User: The target is a transcriptional regulator.

Target sequence: MGGLMHSTTTAFTHRGYLLNCAPARASDGSFQPYVVISRSSDGELVANRFFPSDLHFNDEDSAIAHARDWAVRWIDASSLTI

Starting antibody Fv, numbered sequentially along each chain: VH: EVKLLESGGGLVQPGGSQKLSCAASGFNFGMFWMSWVRQAPGKGLEWIGEIDFDGREKNYTPSLKDKFIISRDNAKNTLYLQMSKVRSEDTALYYCAREPILPRDYWGQGTTLTVSS VL: DIVMTQAAFSNPVTLGTSASISCRSSKSLLSSNGRSVLYWYLQKPGQSPQLLIYQVSSRYSGVPDRFSSSGSGTDFTLRISRVEAEDVGVYYCAQQRSAPLTFGGGTKLEIK

Predicted complex (target, then binder):
């Protein structure tokens, strides 16, 4: 069993979608935001977003928050799509 | 039907400026991040850059970022490419493309920019 | 920048036989979730590019199952079984693993 007492939550749900916000690691050890959005009901891939390559954060939580914020905003905008 | 129509090409003098437009219809433009790609005559595709669905984030091919500015007006369903300091090697067919899930799943027909010497 | 390399021409093929088009990246396209971020496009003569394959092996809607793609890391192959005349054009690979997005130089499919 993997110990996650200090683990950072990287997966979230929003309006029926699963948001996997696990960041990419750069060679210098910094964190690049990344998100995969899938529909919770059937697992279908909805979006796969890589952010600009020069967008790096020193801490994992900041990269996760950036990706999550983007995904939430994007899903909310798409809820108005015909 | 999804439509993207590029315009604003034509003849430009070296060192000059030009602004290209991409008019979108048939989908919710403000939901999609958009990109510009160009193709020099007889050459392959070169990505210029992209702009986020709400305009907050932009990304460019590094050699182009001090010459080209991507912008969008979601109220007018229009994407823009402002070019400055153009040179003969910027002669190309310029495409816009939309990218929600699948990168560049719809492309316009392109507008040609020709830079005279 | 990640450089994508393709030969300019495929080996010529007879209609109804298979063709293969190779693409190599200068750096690994694997992301932290184990997926390679590689795409294939077809540009038919006089047309805008159209998406065929995303994330190495997923076919875009409406793309026939005779198109397939495989590979990982830095080496990728697009395979077309039962080549048809309508498959003529230039095939590009592209990566979105890191900005800037880069395309290969394109491979022209040749029919004997």
């Amino acid at each position: 069993m993997g110990g996650l007492m200090h683990s950072t939550t990287t997966a979230f749900t929003h309006r029926g979608y699963l948001l996997n916000c696990a960041p990419a690691r750069a060679s210098d050890g910094s964190f690049q935001p990344y998100v995969v959005i899938s529909r919770s009901s059937d697992g279908e891939l909805v979006a796969n977003r890589f952010f600009p390559s020069d967008l790096h954060f020193n801490d994992e939580d900041s990269a996760i928050a950036h990706a999550r914020d983007w995904a939430v905003r994007w899903i909310d905008a798409s809820s108005l799509t015909i | 039907e999804v439509k993207l129509l590029e315009s604003g090409g034509g003849l430009v003098q070296p060192g000059g400026s030009q602004k290209l437009s991409c008019a979108a219809s048939g989908f919710n433009f403000g939901m999609f991040w958009m990109s510009w790609v160009r193709q020099a005559p007889g050459k392959g595709l070169e990505w210029i850059g992209e702009i986020d669905f709400d305009g907050r984030e932009k990304n460019y091919t590094p050699s182009l970022k001090d010459k080209f500015i991507i912008s969008r007006d979601n109220a007018k369903n229009t994407l823009y490419l402002q070019m400055s300091k153009v040179r003969s090697e910027d002669t190309a067919l310029y495409y816009c493309a939309r990218e929600p899930i699948l990168p560049r799943d719809y492309w316009g027909q392109g507008t040609t920019l020709t830079v005279s010497s | 920048d990640i450089v994508m390399t393709q030969a300019a021409f495929s080996n010529p093929v007879t209609l109804g036989t298979s063709a293969s088009i190779s693409c190599r990246s200068s750096k690994s396209l694997l992301s932290s979730n184990g997926r390679s971020v590689l795409y294939w496009y077809l540009q038919k003569p006089g047309q805008s590019p159209q998406l065929l394959i995303y994330q190495v092996s997923s076919r875009y809607s409406g793309v026939p199952d005779r198109f397939s793609s495989s590979g990982s890391g830095t080496d990728f192959t697009l395979r077309i079984s039962r080549v048809e005349a309508e498959d003529v054009g230039v095939y590009y690979c592209a990566q979105q693993r890191s900005a800037p997005l880069t395309f290969g130089g394109g491979t022209k499919l040749e029919i004997k």

All structures and binding changes here are computed predictions, not measurements.

Is binding worse or better with heavy-chain E57I plus light-chain R35Y and A99N?

Reply: The starting design has no reliably modelled pose, so the old contacts are unknown. Predicted binding is worse. This candidate cannot be placed reliably either, leaving no structural explanation. The start remains the parent sequence.

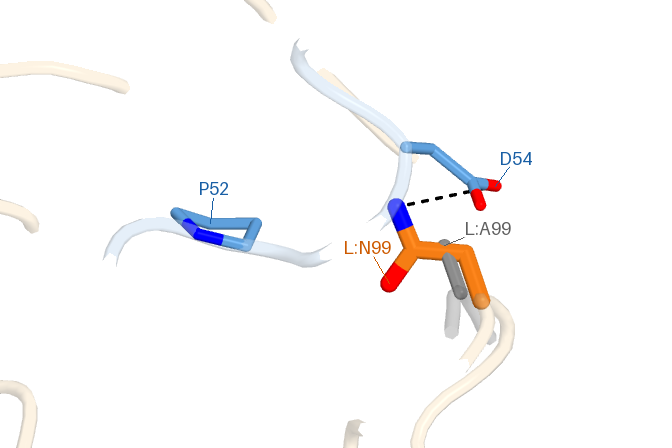
Light-chain A99N near target P52 and D54, with the old binder overlaid on the new pose (old side chain gray, new orange, target blue). Only one of the repeated predictions is pictured each time, with dashes for its possible hydrogen bonds; the text follows the consensus of the predictions, so the two can differ.

User: Would heavy-chain W33D and E57I likely compromise the binder's hold?

Reply: Yes, the predicted hold weakens. With no trustworthy pose before or after, contacts cannot say why.

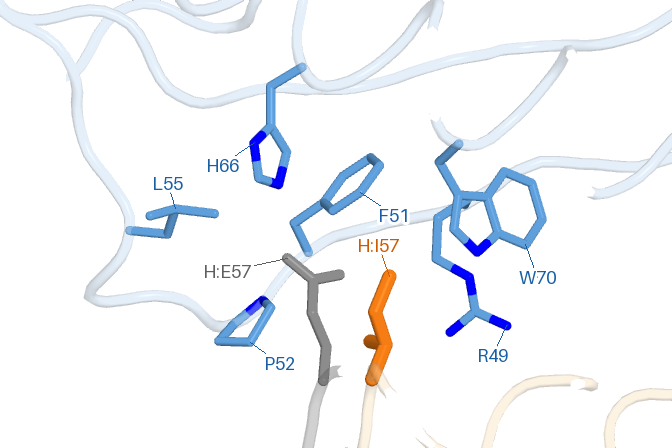
Heavy-chain E57I near target R49, F51, P52 and W70.

User: Can you tell me whether heavy-chain M31K and L102N with light-chain S31L damage the interface?

Reply: No, they are predicted to benefit binding, and a definite pose emerges. Heavy-chain K31 rests against target A77 and S78, its backbone hydrogen-bonding to W74. Light-chain L31 nestles among target Y34, V36, L45 and N48, while heavy-chain N102 makes no lasting contact. Leucine plausibly suits that largely hydrophobic patch better than serine, though no swap is isolated. All three enter the parent sequence.

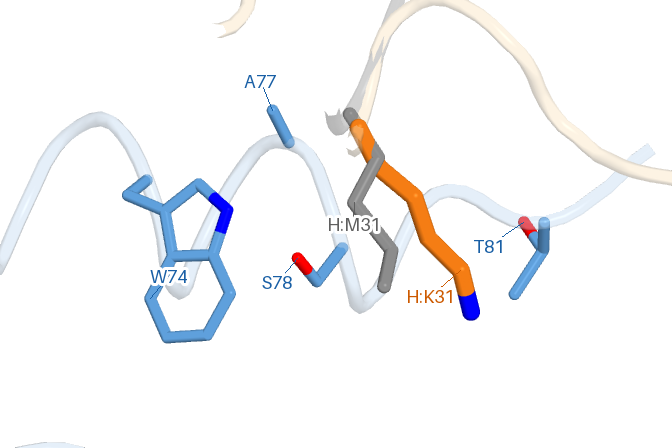
Heavy-chain M31K near target W74, A77 and S78.

User: Heavy-chain W33 in CDR-H1 lies against target W70 and W74, and heavy-chain I101 in CDR-H3 grazes target V46 and W74. Say whether W33D with I101K raises binding.

Reply: It does in the prediction, and both are kept. Heavy-chain D33 brushes target R49, W70 and W74, while heavy-chain K101 has no stable partner. Heavy-chain K31 gains a hydrogen bond to the target A77 backbone, and heavy-chain E57 meets target F51. Aspartate may complement the nearby arginine's charge; its earlier appearance was in a candidate with no settled pose.

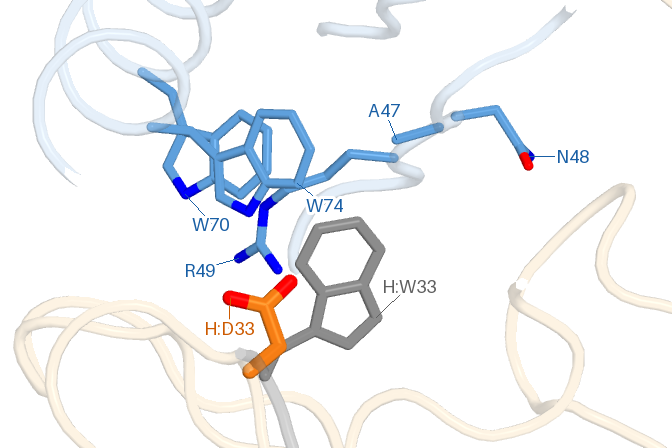
Heavy-chain W33D near target R49, W70 and W74.

User: Heavy-chain R56 in CDR-H2 presses against the like-charged target R73, and light-chain V37 in CDR-L1 skims target L45 and N48. Is binding worse or better with R56K and V37Q?

Reply: Far worse, as modelled, and the pose becomes uncertain. Lysine retains the positive charge and glutamine adds polar bulk near a leucine, but the cause is unresolved.

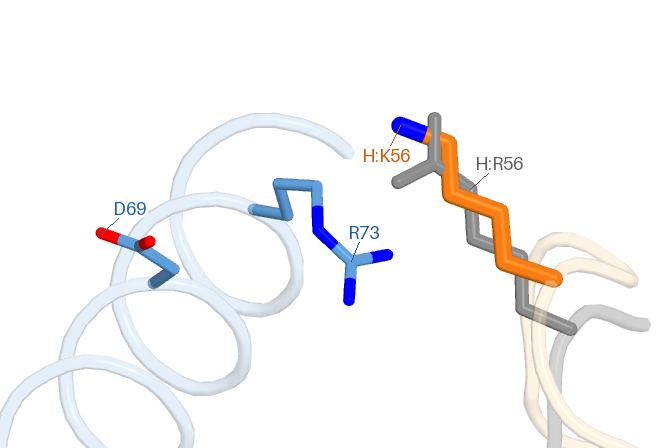
Heavy-chain R56K near target D69 and R73.

User: Heavy-chain R56 still adjoins target R73, heavy-chain N102 grazes target V46, and light-chain A99 contacts target F50. Would R56K, N102R and A99I likely compromise the hold?

Reply: Yes, the expected hold is much weaker, and no dependable pose remains. R56K is common to this candidate and the previous one, which makes it suspect without establishing blame.

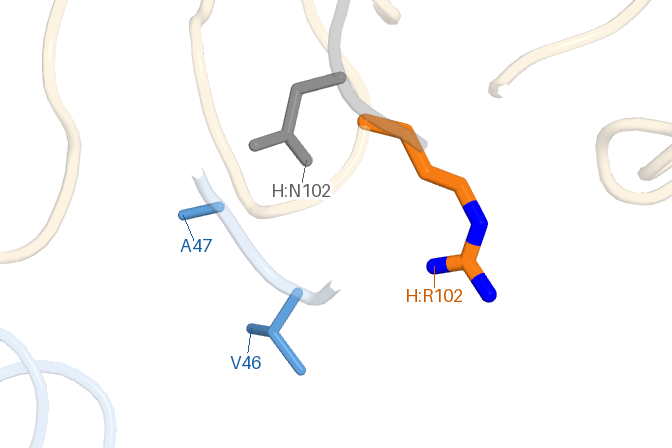
Heavy-chain N102R near target V46 and A47.

User: Can you tell me whether light-chain A99N alone, at that CDR-L3 contact with target F50, damages the interface?

Reply: No, predicted binding improves. Light-chain N99 keeps the contact and hydrogen-bonds to the target F51 backbone, which alanine's side chain cannot do, so its amide probably explains the gain. Heavy-chain W47 and K101 now meet target F50 and W74 respectively, and light-chain R35 forms a salt bridge with target E44, although heavy-chain K31 loses its bond to target A77. The swap joins the parent sequence.

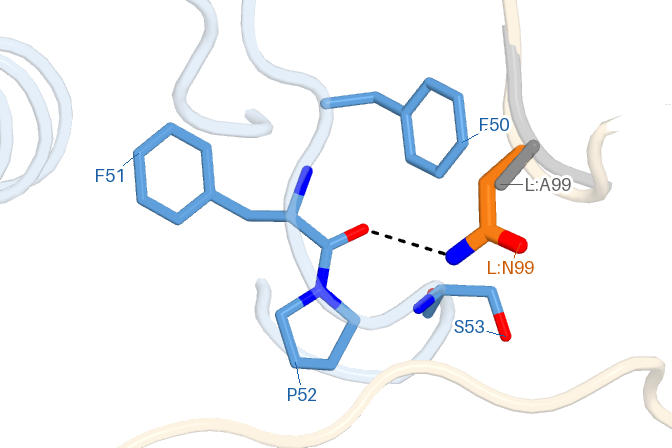
Light-chain A99N near target F50, F51 and P52.

User: Besides that salt bridge, light-chain R35 leans on target L45, while light-chain S98 just reaches target F50. Say whether R35Y with S98Q raises binding.

Reply: It doesn't; predicted binding falls sharply. Light-chain Y35 finds no consistent contact, and Q98 still only grazes target F50. Losing the arginine's charge pairing and packing is a likely contributor.

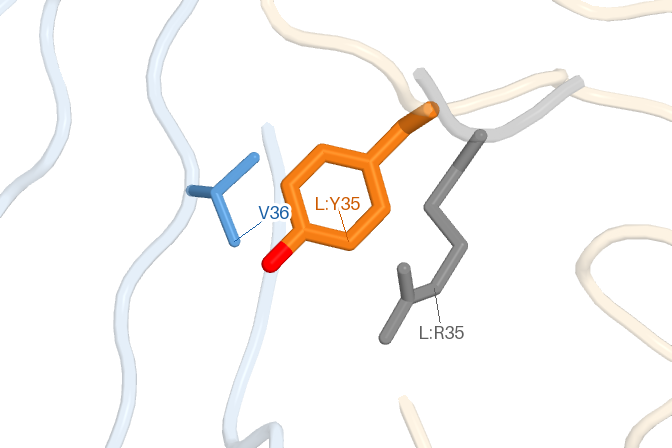
Light-chain R35Y with target V36, the old binder overlaid on the new pose.

User: Heavy-chain E57 in CDR-H2 has a salt bridge to target R49, packing with F51 and a hydrogen bond to H66. Heavy-chain P100 has no regular partner. Is binding worse or better with E57I and P100K?

Reply: Better, by prediction, and both carry forward. Heavy-chain I57 sits against target F51 and P52. Heavy-chain K100 brushes target W74 and L80, while neighbouring K101 stops packing against that tryptophan. Hydrophobic contact may outweigh the lost polar bonds, though removing proline could also reshape CDR-H3.

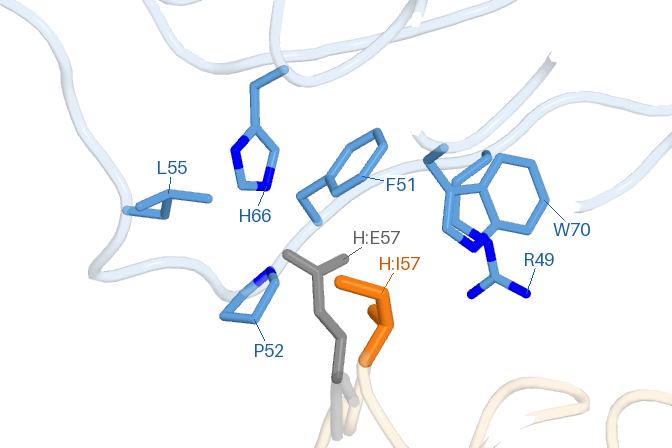
Heavy-chain E57I near target R49, F51, P52 and H66.

User: Light-chain V37 now rests on target N48. Would V37L likely compromise the hold?

Reply: Yes, the modelled hold loosens. Light-chain L37 meets target L45 instead. New contacts with target W70, N48 and F50 appear elsewhere, but heavy-chain W47 and N59 stop packing against target F50, and N59 also leaves target P52. The longer side chain may shift the binder into a poorer fit.

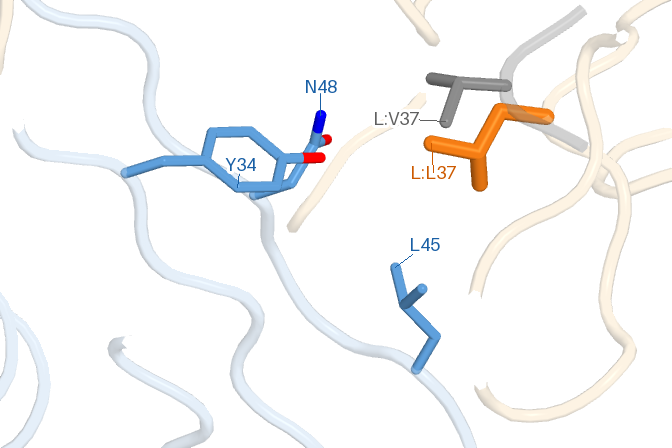
Light-chain V37L near target Y34, L45 and N48.

User: Heavy-chain K101 contacts target V46, and light-chain L31 covers target Y34, V36, L45 and N48. Can you tell me whether K101R and L31W damage the interface?

Reply: Yes, binding is predicted to suffer greatly. Heavy-chain R101 keeps its contact but lies near the positive target R39. Light-chain W31 trades target L45 and N48 for N20 and A22. Light-chain R97 loses its hydrogen bonds to target Y34, although light-chain Q96 bonds there instead and CDR-H1 reaches target T81. Tryptophan may be too bulky for the leucine's patch, but either swap could contribute.

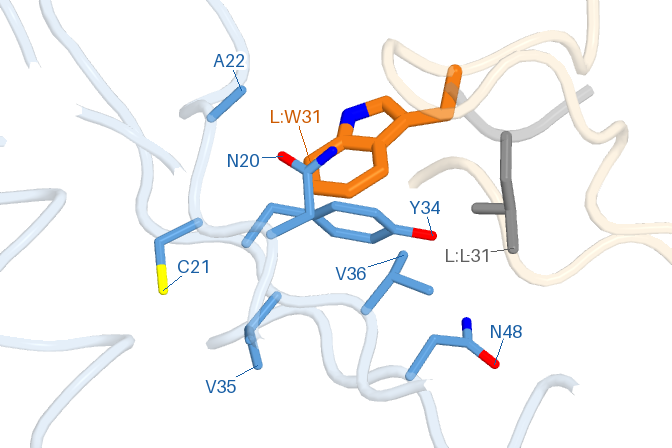
Light-chain L31W near target N20, A22, Y34 and V36.

User: Heavy-chain E50 forms a salt bridge with target R49, heavy-chain I57 contacts target F51 and P52, and light-chain L31 occupies its usual patch. Say whether E50D, I57R and L31P raise binding.

Reply: They don't; computed binding drops steeply, and the binder has no clear placement. Aspartate shortens the acid's reach, arginine adds positive charge near target R49, and proline may distort CDR-L1. Any could be responsible.

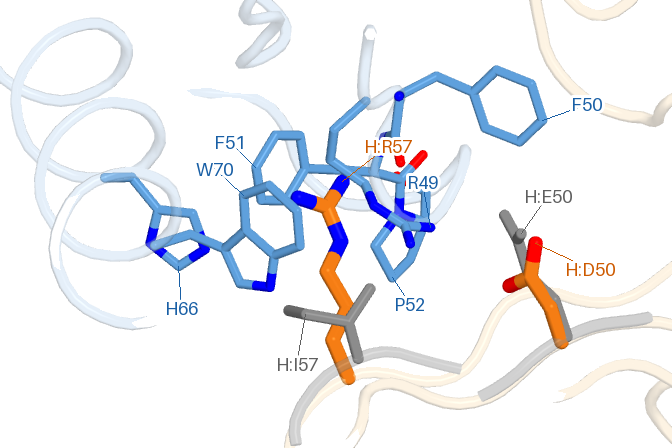
Heavy-chain I57R and E50D overlaid on the earlier pose, near target R49, F51 and P52.

User: Light-chain R97 hydrogen-bonds to target Y34 through both backbone and side chain, and light-chain N99 engages target F50 and the F51 backbone. Is binding worse or better with R97Y and N99A?

Reply: Worse, according to the prediction. Light-chain Y97 keeps only the backbone bond and A99 only the packing, while heavy-chain W47 leaves target F50. The missing side-chain hydrogen bonds probably matter, consistent with the gain from A99N alone.

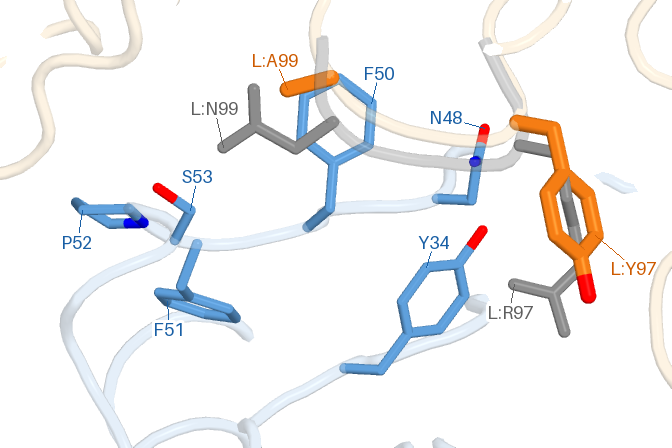
Light-chain R97Y and N99A near target Y34, F50 and F51.

User: Heavy-chain D52 hydrogen-bonds to target W70, heavy-chain I57 lies on target F51 and P52, and light-chain R35 touches target L45. Would D52P, I57Y and R35Y likely compromise the hold?

Reply: Unlikely; the predicted hold stays about the same. Heavy-chain P52 meets target R49. Heavy-chain Y57 retains the old packing, adds target L55, H66 and W70, and bonds to R49 through its own backbone. Light-chain Y35 contacts target E44 and L45, and heavy-chain R56 pairs with target D69. However, the salt bridges from heavy-chain D33 and D54 to target R49 and R73 disappear, as does the light-chain N99 hydrogen bond. Gains and losses seem to cancel, and the parent sequence stays.

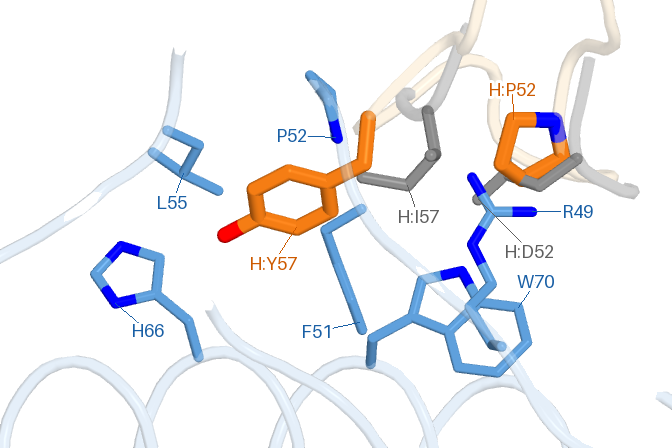
Heavy-chain I57Y and D52P near target R49, F51, H66 and W70.

User: Heavy-chain D33 pairs with target R49 and hydrogen-bonds to W74, while light-chain L101 skims target F50. Can you tell me whether D33G and L101N damage the interface?

Reply: Yes, binding is expected to suffer. Heavy-chain G33 makes no lasting contact. Light-chain N101 settles against target F50, but light-chain N99 loses its hydrogen bond. Removing the acid beside target R49 plausibly accounts for part of the decline.

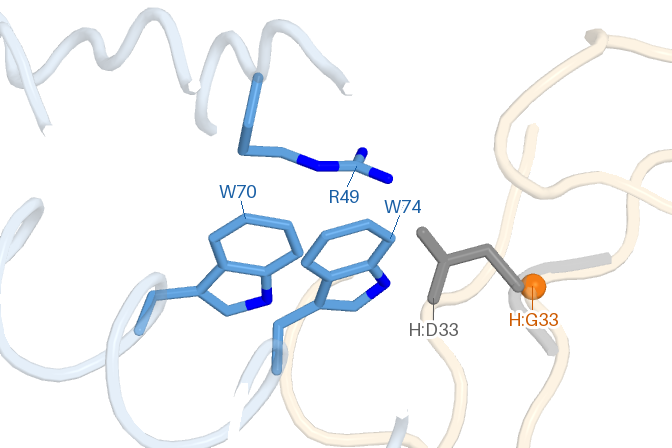
Heavy-chain D33G near target R49, W70 and W74.

User: Heavy-chain R56 abuts target R73, heavy-chain K100 brushes target W74 and L80, and the light-chain Q96 backbone bonds to target N48. Say whether R56S, K100W and Q96A raise binding.

Reply: They do, as modelled, and all enter the parent sequence. Heavy-chain S56 hydrogen-bonds to target R73, heavy-chain W100 has no stable partner, and light-chain A96 preserves the backbone bond. Heavy-chain I57 also gains contact with target R49. Replacing charge repulsion with a hydrogen bond is a plausible reason, though the swaps are not separated.

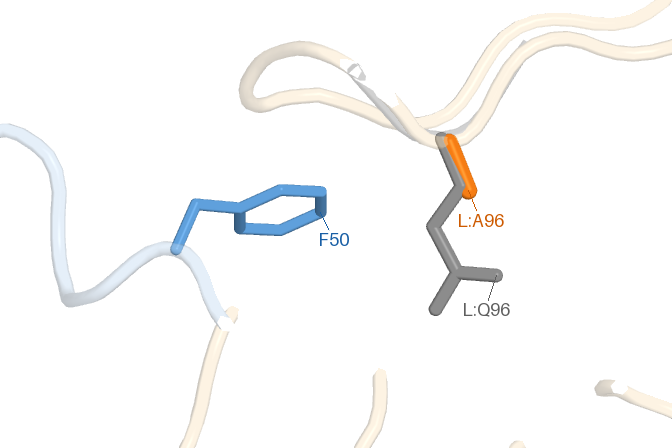
Light-chain Q96A with target F50.

User: Light-chain R35 rests on target L45, while light-chain S36 has no consistent contact. Is binding worse or better with R35Y and S36T?

Reply: Far worse in the prediction, with no credible pose to explain it. R35Y appears in several weaker candidates but also in a neutral one, and never alone, so its own effect remains uncertain.

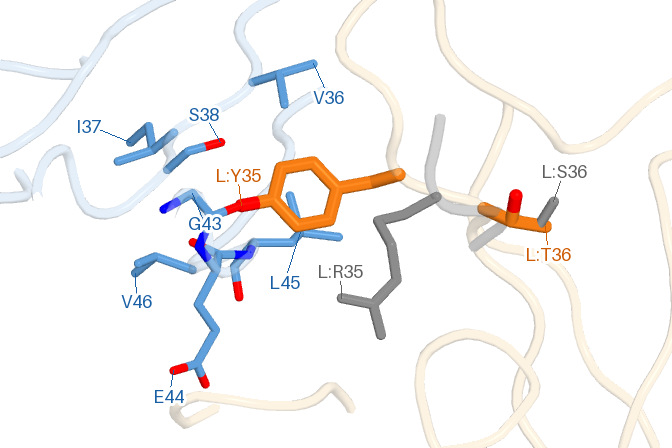
Light-chain R35Y and S36T overlaid on the earlier pose, near target E44, L45 and V46.

User: Heavy-chain D54 forms a salt bridge with target R73, and light-chain V37 contacts target N48. Would D54T and V37I likely compromise the hold?

Reply: Yes, the predicted hold weakens severely. Heavy-chain T54 disengages, while light-chain I37 keeps its contact. Heavy-chain D52 and F53 gain packing against target W70, but heavy-chain I57 leaves target R49, light-chain L31 leaves target N48, and light-chain Q55 loses its bond to target L45. The missing salt bridge may combine with crowding at light-chain position 37.

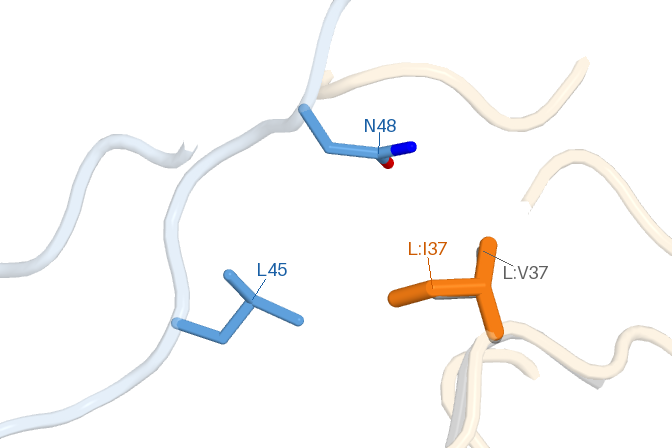
Light-chain V37I near target L45 and N48.

User: Which design comes out best overall?

Reply: The current parent sequence, with heavy-chain M31K, W33D, R56S, E57I, P100W, I101K and L102N, plus light-chain S31L, Q96A and A99N. It has a confidently modelled interface and is predicted to bind far better than the start.

Its sequence: VH: EVKLLESGGGLVQPGGSQKLSCAASGFNFGKFDMSWVRQAPGKGLEWIGEIDFDGSIKNYTPSLKDKFIISRDNAKNTLYLQMSKVRSEDTALYYCAREWKNPRDYWGQGTTLTVSS VL: DIVMTQAAFSNPVTLGTSASISCRSSKSLLLSNGRSVLYWYLQKPGQSPQLLIYQVSSRYSGVPDRFSSSGSGTDFTLRISRVEAEDVGVYYCAQARSNPLTFGGGTKLEIK

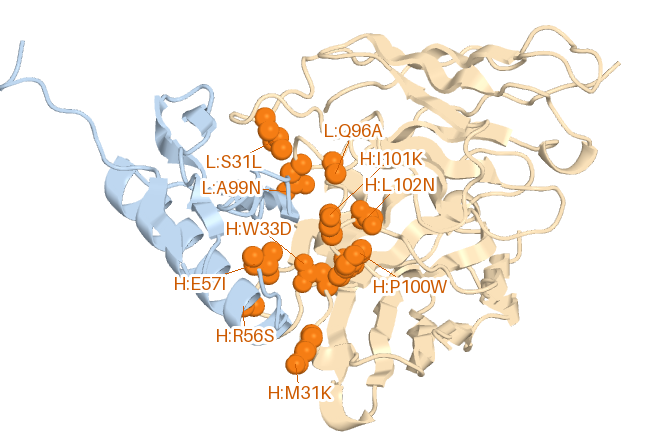
The whole final complex, with the target pale blue, the binder pale orange and side chains that differ from the start as orange spheres.

User: What does this target want from a binder?

Reply: The predictions favor acidic or small polar side chains facing its arginines: heavy-chain D33 and E50 at target R49, and heavy-chain D54 and S56 at target R73. They also favor hydrophobic packing, with light-chain L31 on target Y34, V36 and L45, heavy-chain I57 on target F51, heavy-chain W47 on target F50, and heavy-chain F53 along the target helix around W74. Hydrogen bonds complete the fit, notably from light-chain N99 to the target F51 backbone and from light-chain R97 to target Y34.

They disfavor enlarging light-chain V37. Less certainly, since the evidence comes from combined swaps, they disfavor tryptophan or proline at light-chain 31, tyrosine at light-chain 35, lysine at heavy-chain 56, arginine at heavy-chain 57, and giving up the salt bridges to target R49 and R73 without compensating contacts.